# Designing a nanobody against a DUF86 domain-containing protein

The target is a DUF86 domain-containing protein from Inhella.

Target sequence: MKGTPHSVDEVLRHMLEAADEIIAFVQGMDAKAFEADRKTRNAAVRSLEVIGEAARNLQRHHPEFVELHPNLPLRAAAGMRNALIHGYFEVDWPQVWTTVVRDIPALRRQVQALLVSRA

Starting nanobody, numbered sequentially along the chain: QVQLQESGGGLVQPGGSLRLSCAASGRTFSDYAMGWFRQAPGKGREFVASISVISDSTDYTDSVKGRFTISRDNAKNTMYLQMNNLKPEDTATYYCARGIPFMISRRPSGYDHWGQGTQVTVSS

Co-folded model of the target and the binder:
């Protein structure tokens, strides 16, 4: 038997940390700078994959939590990870930039609110 | 197999309003970012607006900010574009598009399914 899965709060904190990392990575950049910065853009993609893996973990191990929070886009985030990992062609860096500056702050706000409400 | 069908286009005077709808088939509409693009004759396809799975996460091209509002109703598998204060330069064929899961994009390459388009004509 495998060990006990991480708790909902542990997984949500991991997701929040990855979102915070992305925001910090790109602070002070514009789209052109991000696309040219190979180290930063690859780090951002890795953190997006961490977010998607955390979302998949919640779906696998905490189905009751998932059912109670249909507005948290967990299936979409897991799908994002799959698209990033299994992309046949080069990563669309302008799309990653838009995700990082618009979608990730919105997701972070939802996750932070959930952690606060569960405290 | 997803299919997208636009409706609500037409002829309208400058300053007028139209509401476009995009009906999507399939069970997983809520997992995907959605977008509106437009194409005027002799021009390339231009980004208009996109909306993520988080409905307050939206993006607009500068020329439509404050005039157009993108929205979605996941229960009806439908995306909308409310277009107010229409101008002649808004004349184009408008296309709805479905993106990859979660991620919005300003680029056509970020979208893997497209509708057939609906015509919007703004003229006196």
């Amino acid at each position: 038997m495998k060990g006990t899965p991480h708790s909902v709060d542990e997984v949500l904190r991991h997701m929040l940390e990855a979102a915070d990392e992305i925001i910090a990575f790109v602070q002070g950049m514009d789209a052109k700078a991000f696309e040219a910065d190979r180290k930063t853009r690859n780090a951002a993609v890795r953190s997006l994959e961490v977010i998607g893996e955390a979302a998949r973990n919640l779906q696998r191990h905490h189905p009751e939590f998932v059912e109670l929070h249909p507005n948290l886009p967990l299936r979409a985030a897991a799908g994002m990870r799959n698209a990033l990992i299994h992309g046949y062609f080069e990563v669309d860096w302008p799309q990653v930039w838009t995700t990082v500056v618009r979608d990730i702050p919105a997701l972070r706000r939802q996750v932070q609110a959930l952690l606060v409400s569960r405290a | 197999q997803v299919q997208l069908q636009e409706s609500g286009g037409g002829l309208v005077q400058p300053g007028g309003s139209l509401r476009l709808s995009c009906a999507a088939s399939g069970r997983t509409f809520s997992d995907y970012a959605m977008g509106w693009f437009r194409q005027a004759p002799g021009k390339g396809r231009e980004f208009v607006a996109s909306i993520s799975v988080i409905s307050d996460s939206t993006d607009y091209t500068d020329s439509v900010k404050g005039r157009f509002t993108i929205s979605r109703d996941n229960a009806k598998n439908t995306m909308y574009l409310q277009m107010n204060n229409l101008k002649p330069e808004d004349t184009a064929t408008y296309y709805c598009a479905r993106g990859i899961p979660f991620m919005i994009s300003r680029r056509p390459s970020g979208y893997d399914h497209w509708g057939q388009g609906t015509q919007v004509t703004v003229s006196s």

Every structure and binding outcome here is computed rather than measured.

## Step 1: D31W/M103Y

Does D31W/M103Y bind less or more avidly than the starting design, our first reference?

Prediction: Far less avidly.

In the reference, binder D31 in CDR1 forms a salt bridge with target R75, while M103 in CDR3 lies against target M80, L84, Q95, V96 and T99. The variant has no reliable pose. Tryptophan removes the charge pairing, and a rigid tyrosine may fit poorly where flexible methionine sits, but either could be responsible.

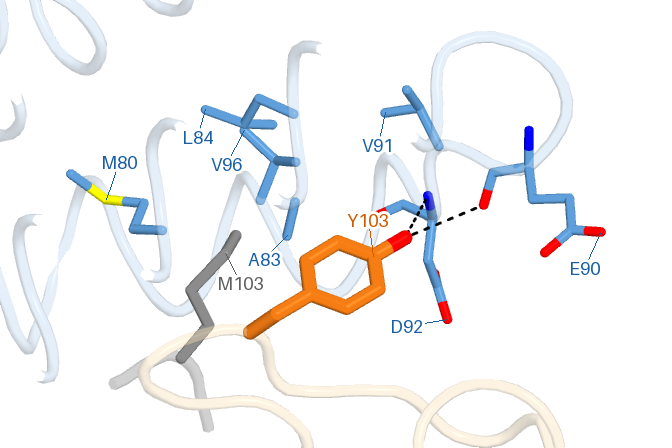
M103Y near target M80, L84 and V96, with the old side chain gray, the new one orange and target residues blue. These views use one predicted model apiece and draw its polar contacts as dashes; a bond that most other predictions lack is treated as absent in the text.

## Step 2: D56G/G110N

Does D56G/G110N make the nanobody bind better?

Prediction: Yes, binding goes up.

Binder position 56 in CDR2 gives up a salt bridge with target R109 and now only grazes target R102. In CDR3, G110 merely brushes target Q95, whereas N110 rests on target F89. That added contact may outweigh the lost bridge, although the substitutions are not separated here. This variant becomes the reference.

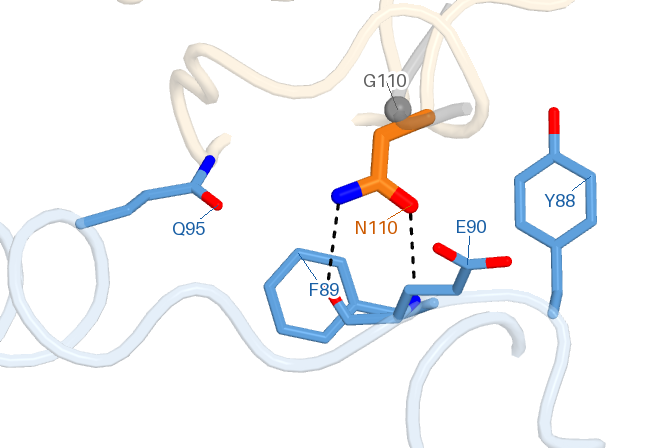
G110N near target F89, E90 and Q95, with the old binder laid onto the new pose.

## Step 3: V53A

Is the V53A variant worse at binding than the reference?

Prediction: No, it is about equivalent.

Binder V53 in CDR2 leans on target A76, and the shorter alanine makes no lasting contact. This small hydrophobic touch seems to contribute little. The reference stays.

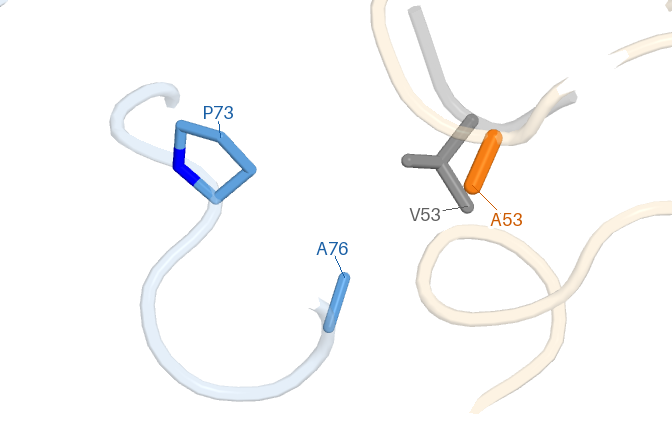
V53A beside target P73 and A76.

## Step 4: D31P/I100E/F102L/D112H

If D31P/I100E/F102L/D112H were built, would it outbind the reference?

Prediction: Probably not; it would fall far short.

In the reference, binder D31 touches target R75 and A76. In CDR3, I100 meets target A83 and F89, F102 covers target A76, A77, M80, T99 and D103, and D112 has no stable partner. The variant cannot be placed with confidence. A charge beside a nonpolar patch could be costly, but four simultaneous substitutions obscure the cause.

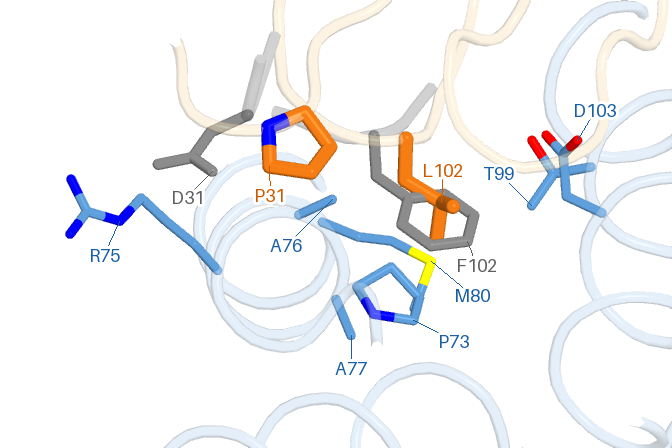
F102L and D31P near target R75, A76, A77 and M80.

## Step 5: G56D/I100G/N110S/D112S

Does G56D/I100G/N110S/D112S bind less or more avidly than the reference?

Prediction: Much less avidly.

Binder G100 loses isoleucine's contacts with target A83 and F89, and S110 leaves F89 to skim target D92. Neither D56 nor S112 holds a contact. Elsewhere, binder D31 loses target A76 and binder M103 loses target V96. Uncovering the aromatic F89 is a plausible cost, though no substitution is isolated.

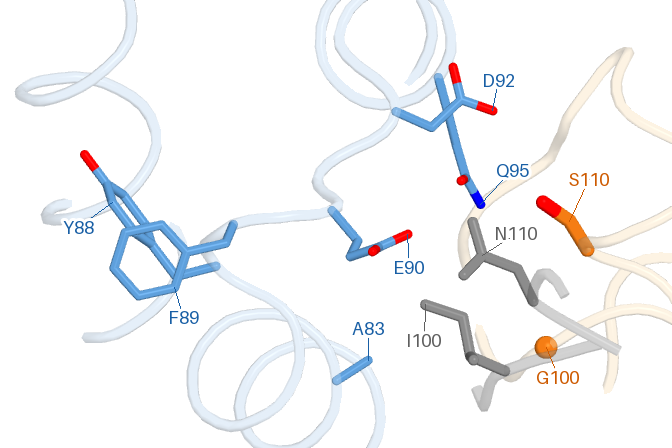
N110S and I100G near target A83, F89 and D92.

## Step 6: S52Q/R106K

Does S52Q/R106K improve binding?

Prediction: No, it binds far worse.

In the reference, binder S52 in CDR2 lies just within reach of target D103, and R106 in CDR3 hydrogen-bonds through its backbone to target D92. The variant yields no dependable pose. Lysine keeps both the charge and the backbone, so that bond does not explain the result; glutamine may crowd a site suited to serine.

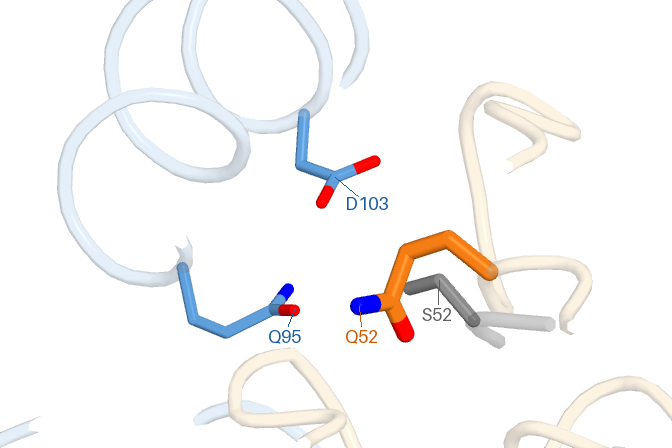
S52Q with target Q95 and D103.

## Step 7: V53A/I54F

Is V53A/I54F worse at binding than the reference?

Prediction: No, it is better.

Binder I54 in CDR2 contacts target P73, D103 and A106. F54 keeps P73 and A106 and trades D103 for target L107 and Q110, while A53 only brushes target A76. Binder F102 also gains target P73, and binder M103 loses target V96. Since V53A alone changes little, the ring's broader coverage of a largely nonpolar patch probably explains the gain. Both substitutions enter the reference.

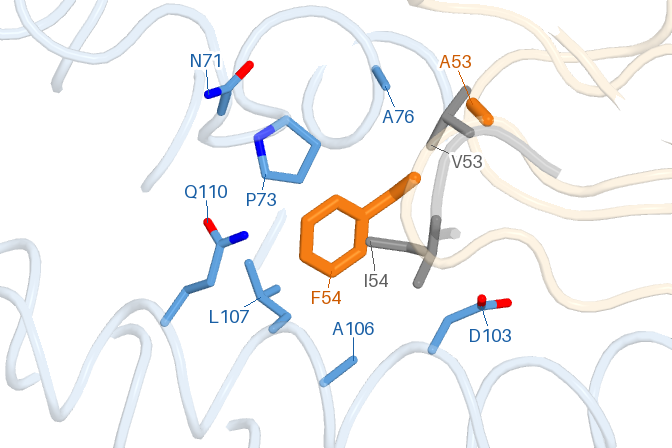
I54F and V53A near target P73, A76, A106, L107 and Q110.

## Step 8: I104L

Assuming I104L were built, would it beat the reference at binding?

Prediction: Probably not; it would trail by a wide margin.

Binder I104 in CDR3 sits against target Q95 and T98. Leucine keeps only Q95, although binder M103 regains target V96. The two side chains are isomers, so shape is the likely issue: isoleucine branches nearer the backbone, which may help it meet T98.

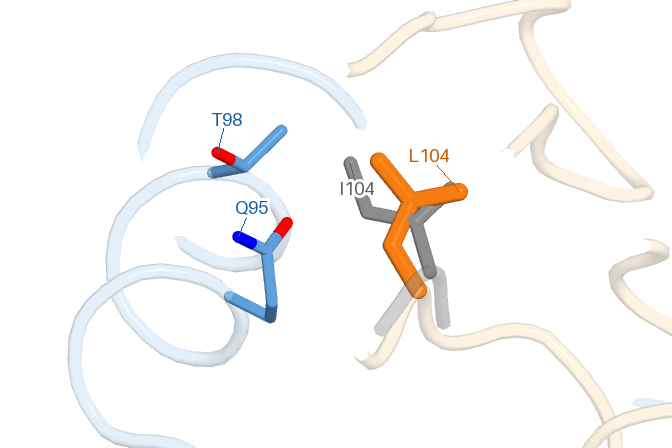
I104L beside target Q95 and T98.

## Step 9: I104L/R106L

Does I104L/R106L bind less or more avidly than the reference?

Prediction: Far less avidly.

The reference's contacts from binder I104 to target Q95 and T98, and from the backbone of binder R106 to target D92, give way to an uncertain pose. I104L is already damaging alone, so we learn only that R106L does not rescue it.

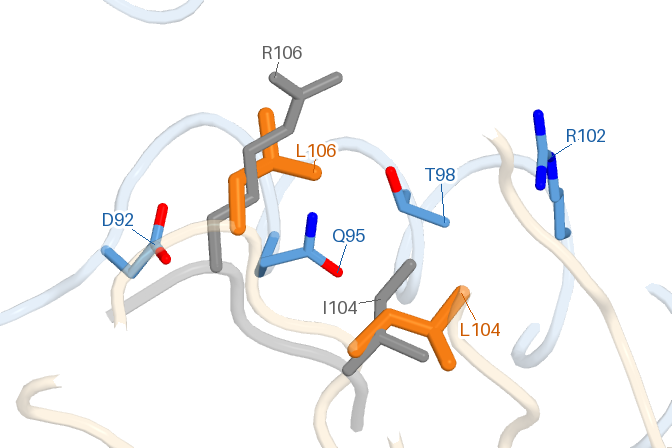
I104L and R106L near target D92, Q95, T98 and R102.

## Step 10: F54L

Does F54L strengthen binding?

Prediction: No, it binds worse.

Of the ring's partners, target P73, A106, L107 and Q110, leucine retains only P73. Binder S55 also loses target D103, while binder M103 gains target V96. In this pose, leucine appears too small to span the patch, so F54 stays.

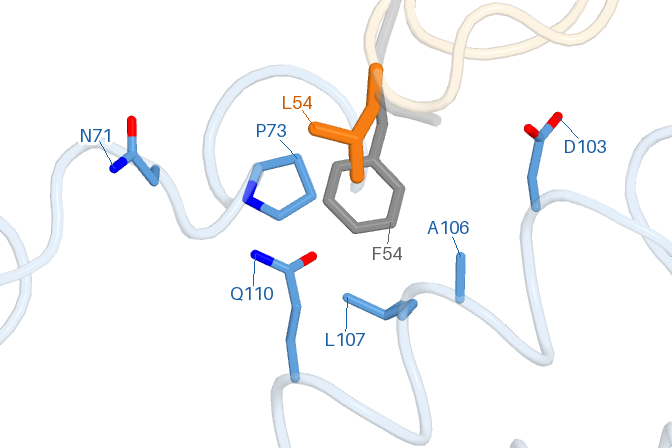
F54L near target P73, A106, L107 and Q110.

## Step 11: F54G/N110H

Is F54G/N110H a poorer binder than the reference?

Prediction: Yes, it is much poorer.

Glycine removes the binder side chain covering target P73, A106, L107 and Q110. Histidine replaces binder N110, which in this reference rests on target F89 and hydrogen-bonds to the backbone of target E90. No credible pose emerges, and disturbing either site could account for that.

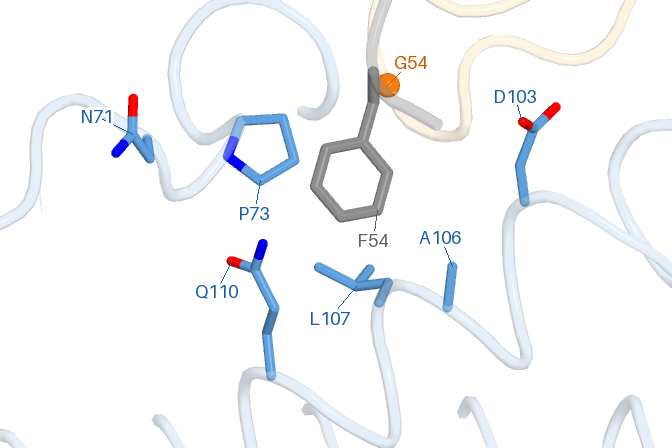
F54G near target P73, A106 and L107, with the variant laid onto the earlier design's pose.

## Step 12: F102V/I104R

If F102V/I104R were made, would it outbind the reference?

Prediction: Probably not; it would fall far behind.

In the reference, binder F102 contacts target P73, A76, M80, T99, D103 and I104, while the binder's own I104 meets target Q95 and T98. The variant's placement is unresolved. Valine offers less surface, and arginine puts a long, charged chain where even leucine fares badly. Their separate effects are unknown.

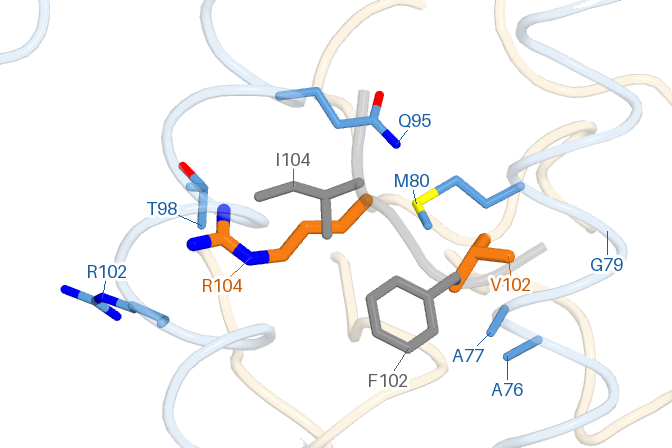
F102V and I104R near target A76, M80, Q95 and T98.

## Step 13: T58Q

Does T58Q bind less or more avidly than the reference?

Prediction: More avidly.

Binder position 58 in CDR2 makes only glancing contact with target R102, whether it is threonine or glutamine, so the contacts do not explain the gain. Q58 joins the reference.

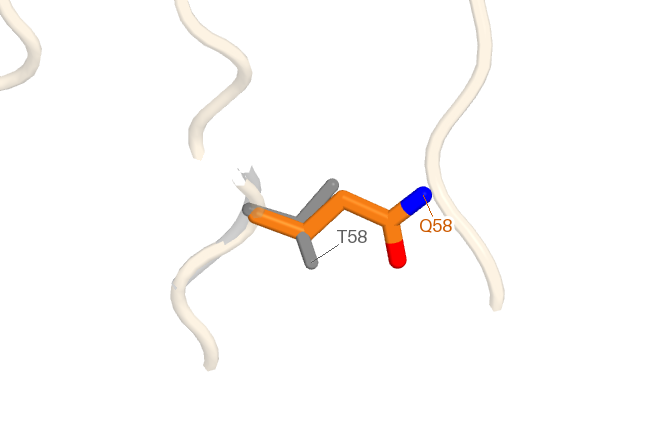
T58Q, with no target residue close enough to be drawn.

## Step 14: N110G

Does N110G make the nanobody bind better?

Prediction: No, binding drops sharply.

Without the asparagine that meets target F89 and the backbone of target E90, the binder has no trustworthy pose. This isolates N110 as important in the current design, perhaps through those contacts or because glycine loosens CDR3. It also suggests that G110N contributes to the gain in step 2.

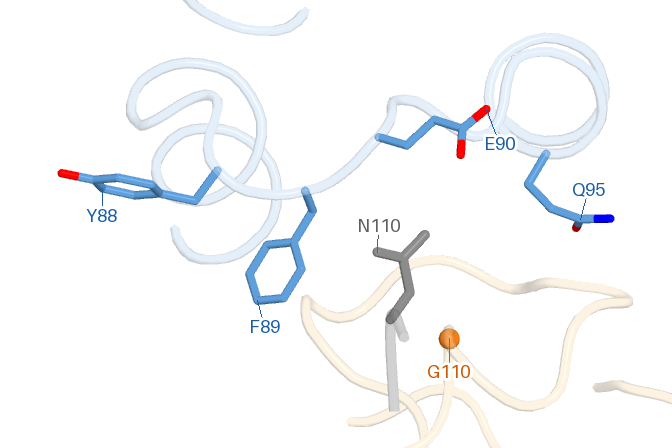
N110G near target Y88, F89 and E90.

## Step 15: S30Q/F54L/Q58T/F102P

Is S30Q/F54L/Q58T/F102P worse at binding than the reference?

Prediction: No, it is better.

The pose shifts. Binder L54 now lies on target A76, A77 and D103, away from the ring's former patch. Binder P102 covers target A76, G79 and M80, a smaller footprint than phenylalanine's. The backbone of binder T58 hydrogen-bonds to target R102, while Q30 in CDR1, like serine before it, hardly reaches target R75.

Elsewhere, the backbones of binder S55 and M103 gain hydrogen bonds to target D103 and Q95, respectively, and binder R107 gains a salt bridge with target D92. Binder D31 and P101 lose target A76, and P101 also loses target G79.

F54L alone is unfavorable and Q58T undoes a gain, so context evidently matters. Proline may reshape CDR3 and leave room for leucine, but no substitution can be credited individually. All four are kept.

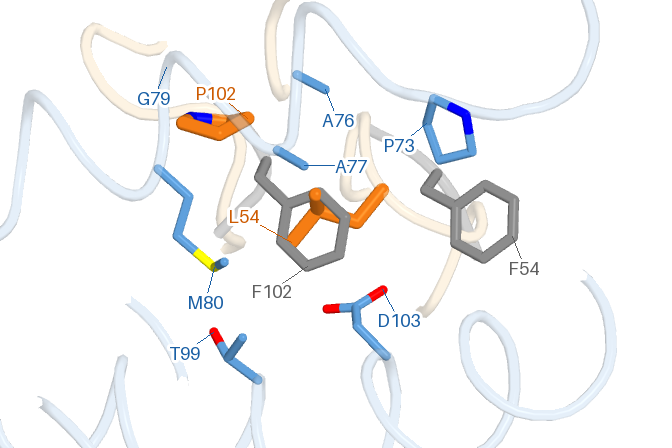
F54L and F102P near target A76, A77, G79, M80 and D103.

## The resulting design

The step 15 variant is the best overall, with a confidently modelled interface and far better predicted binding than the start. Its net substitutions are S30Q/V53A/I54L/D56G/F102P/G110N.

Final sequence: QVQLQESGGGLVQPGGSLRLSCAASGRTFQDYAMGWFRQAPGKGREFVASISALSGSTDYTDSVKGRFTISRDNAKNTMYLQMNNLKPEDTATYYCARGIPPMISRRPSNYDHWGQGTQVTVSS

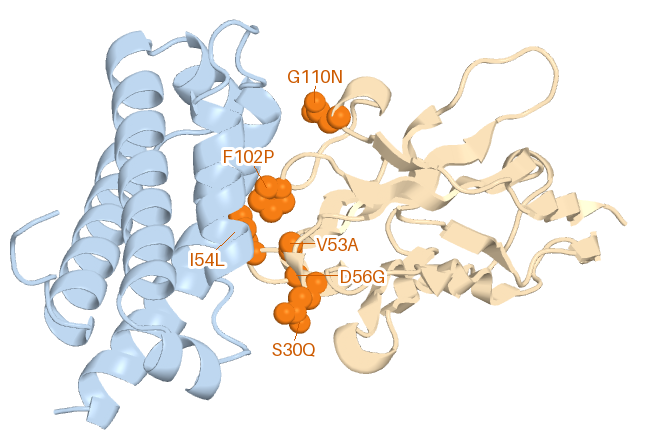
The whole final complex, with the target pale blue, the binder pale orange and side chains that differ from the start as orange spheres.

## What this target wants from a binder

The predictions favor nonpolar cover for the helical surface around target A76, A77, G79 and M80, supplied by binder L54, P102 and M103. Positions 54 and 102 are best considered together: phenylalanine is preferred at 54 alongside F102, while leucine serves in the shifted pose with P102. Binder 104 favors isoleucine against target T98.

Polar contacts surround this core. Small binder serines at 52, 55 and 57 hydrogen-bond to target D103, and binder backbone groups engage target R102 and Q95. Binder D31 supplies a negative charge for target R75, and binder R107 a positive one for target D92. Binder 110 favors asparagine, which also hydrogen-bonds to D92 in the final pose.

The predictions argue most directly against leucine at binder 104, glycine at 110 and shrinking F54 by itself. Replacing D31, I100 or R106, or enlarging S52 or M103, also warrants caution, though those substitutions fare badly only in combinations and are never tested alone.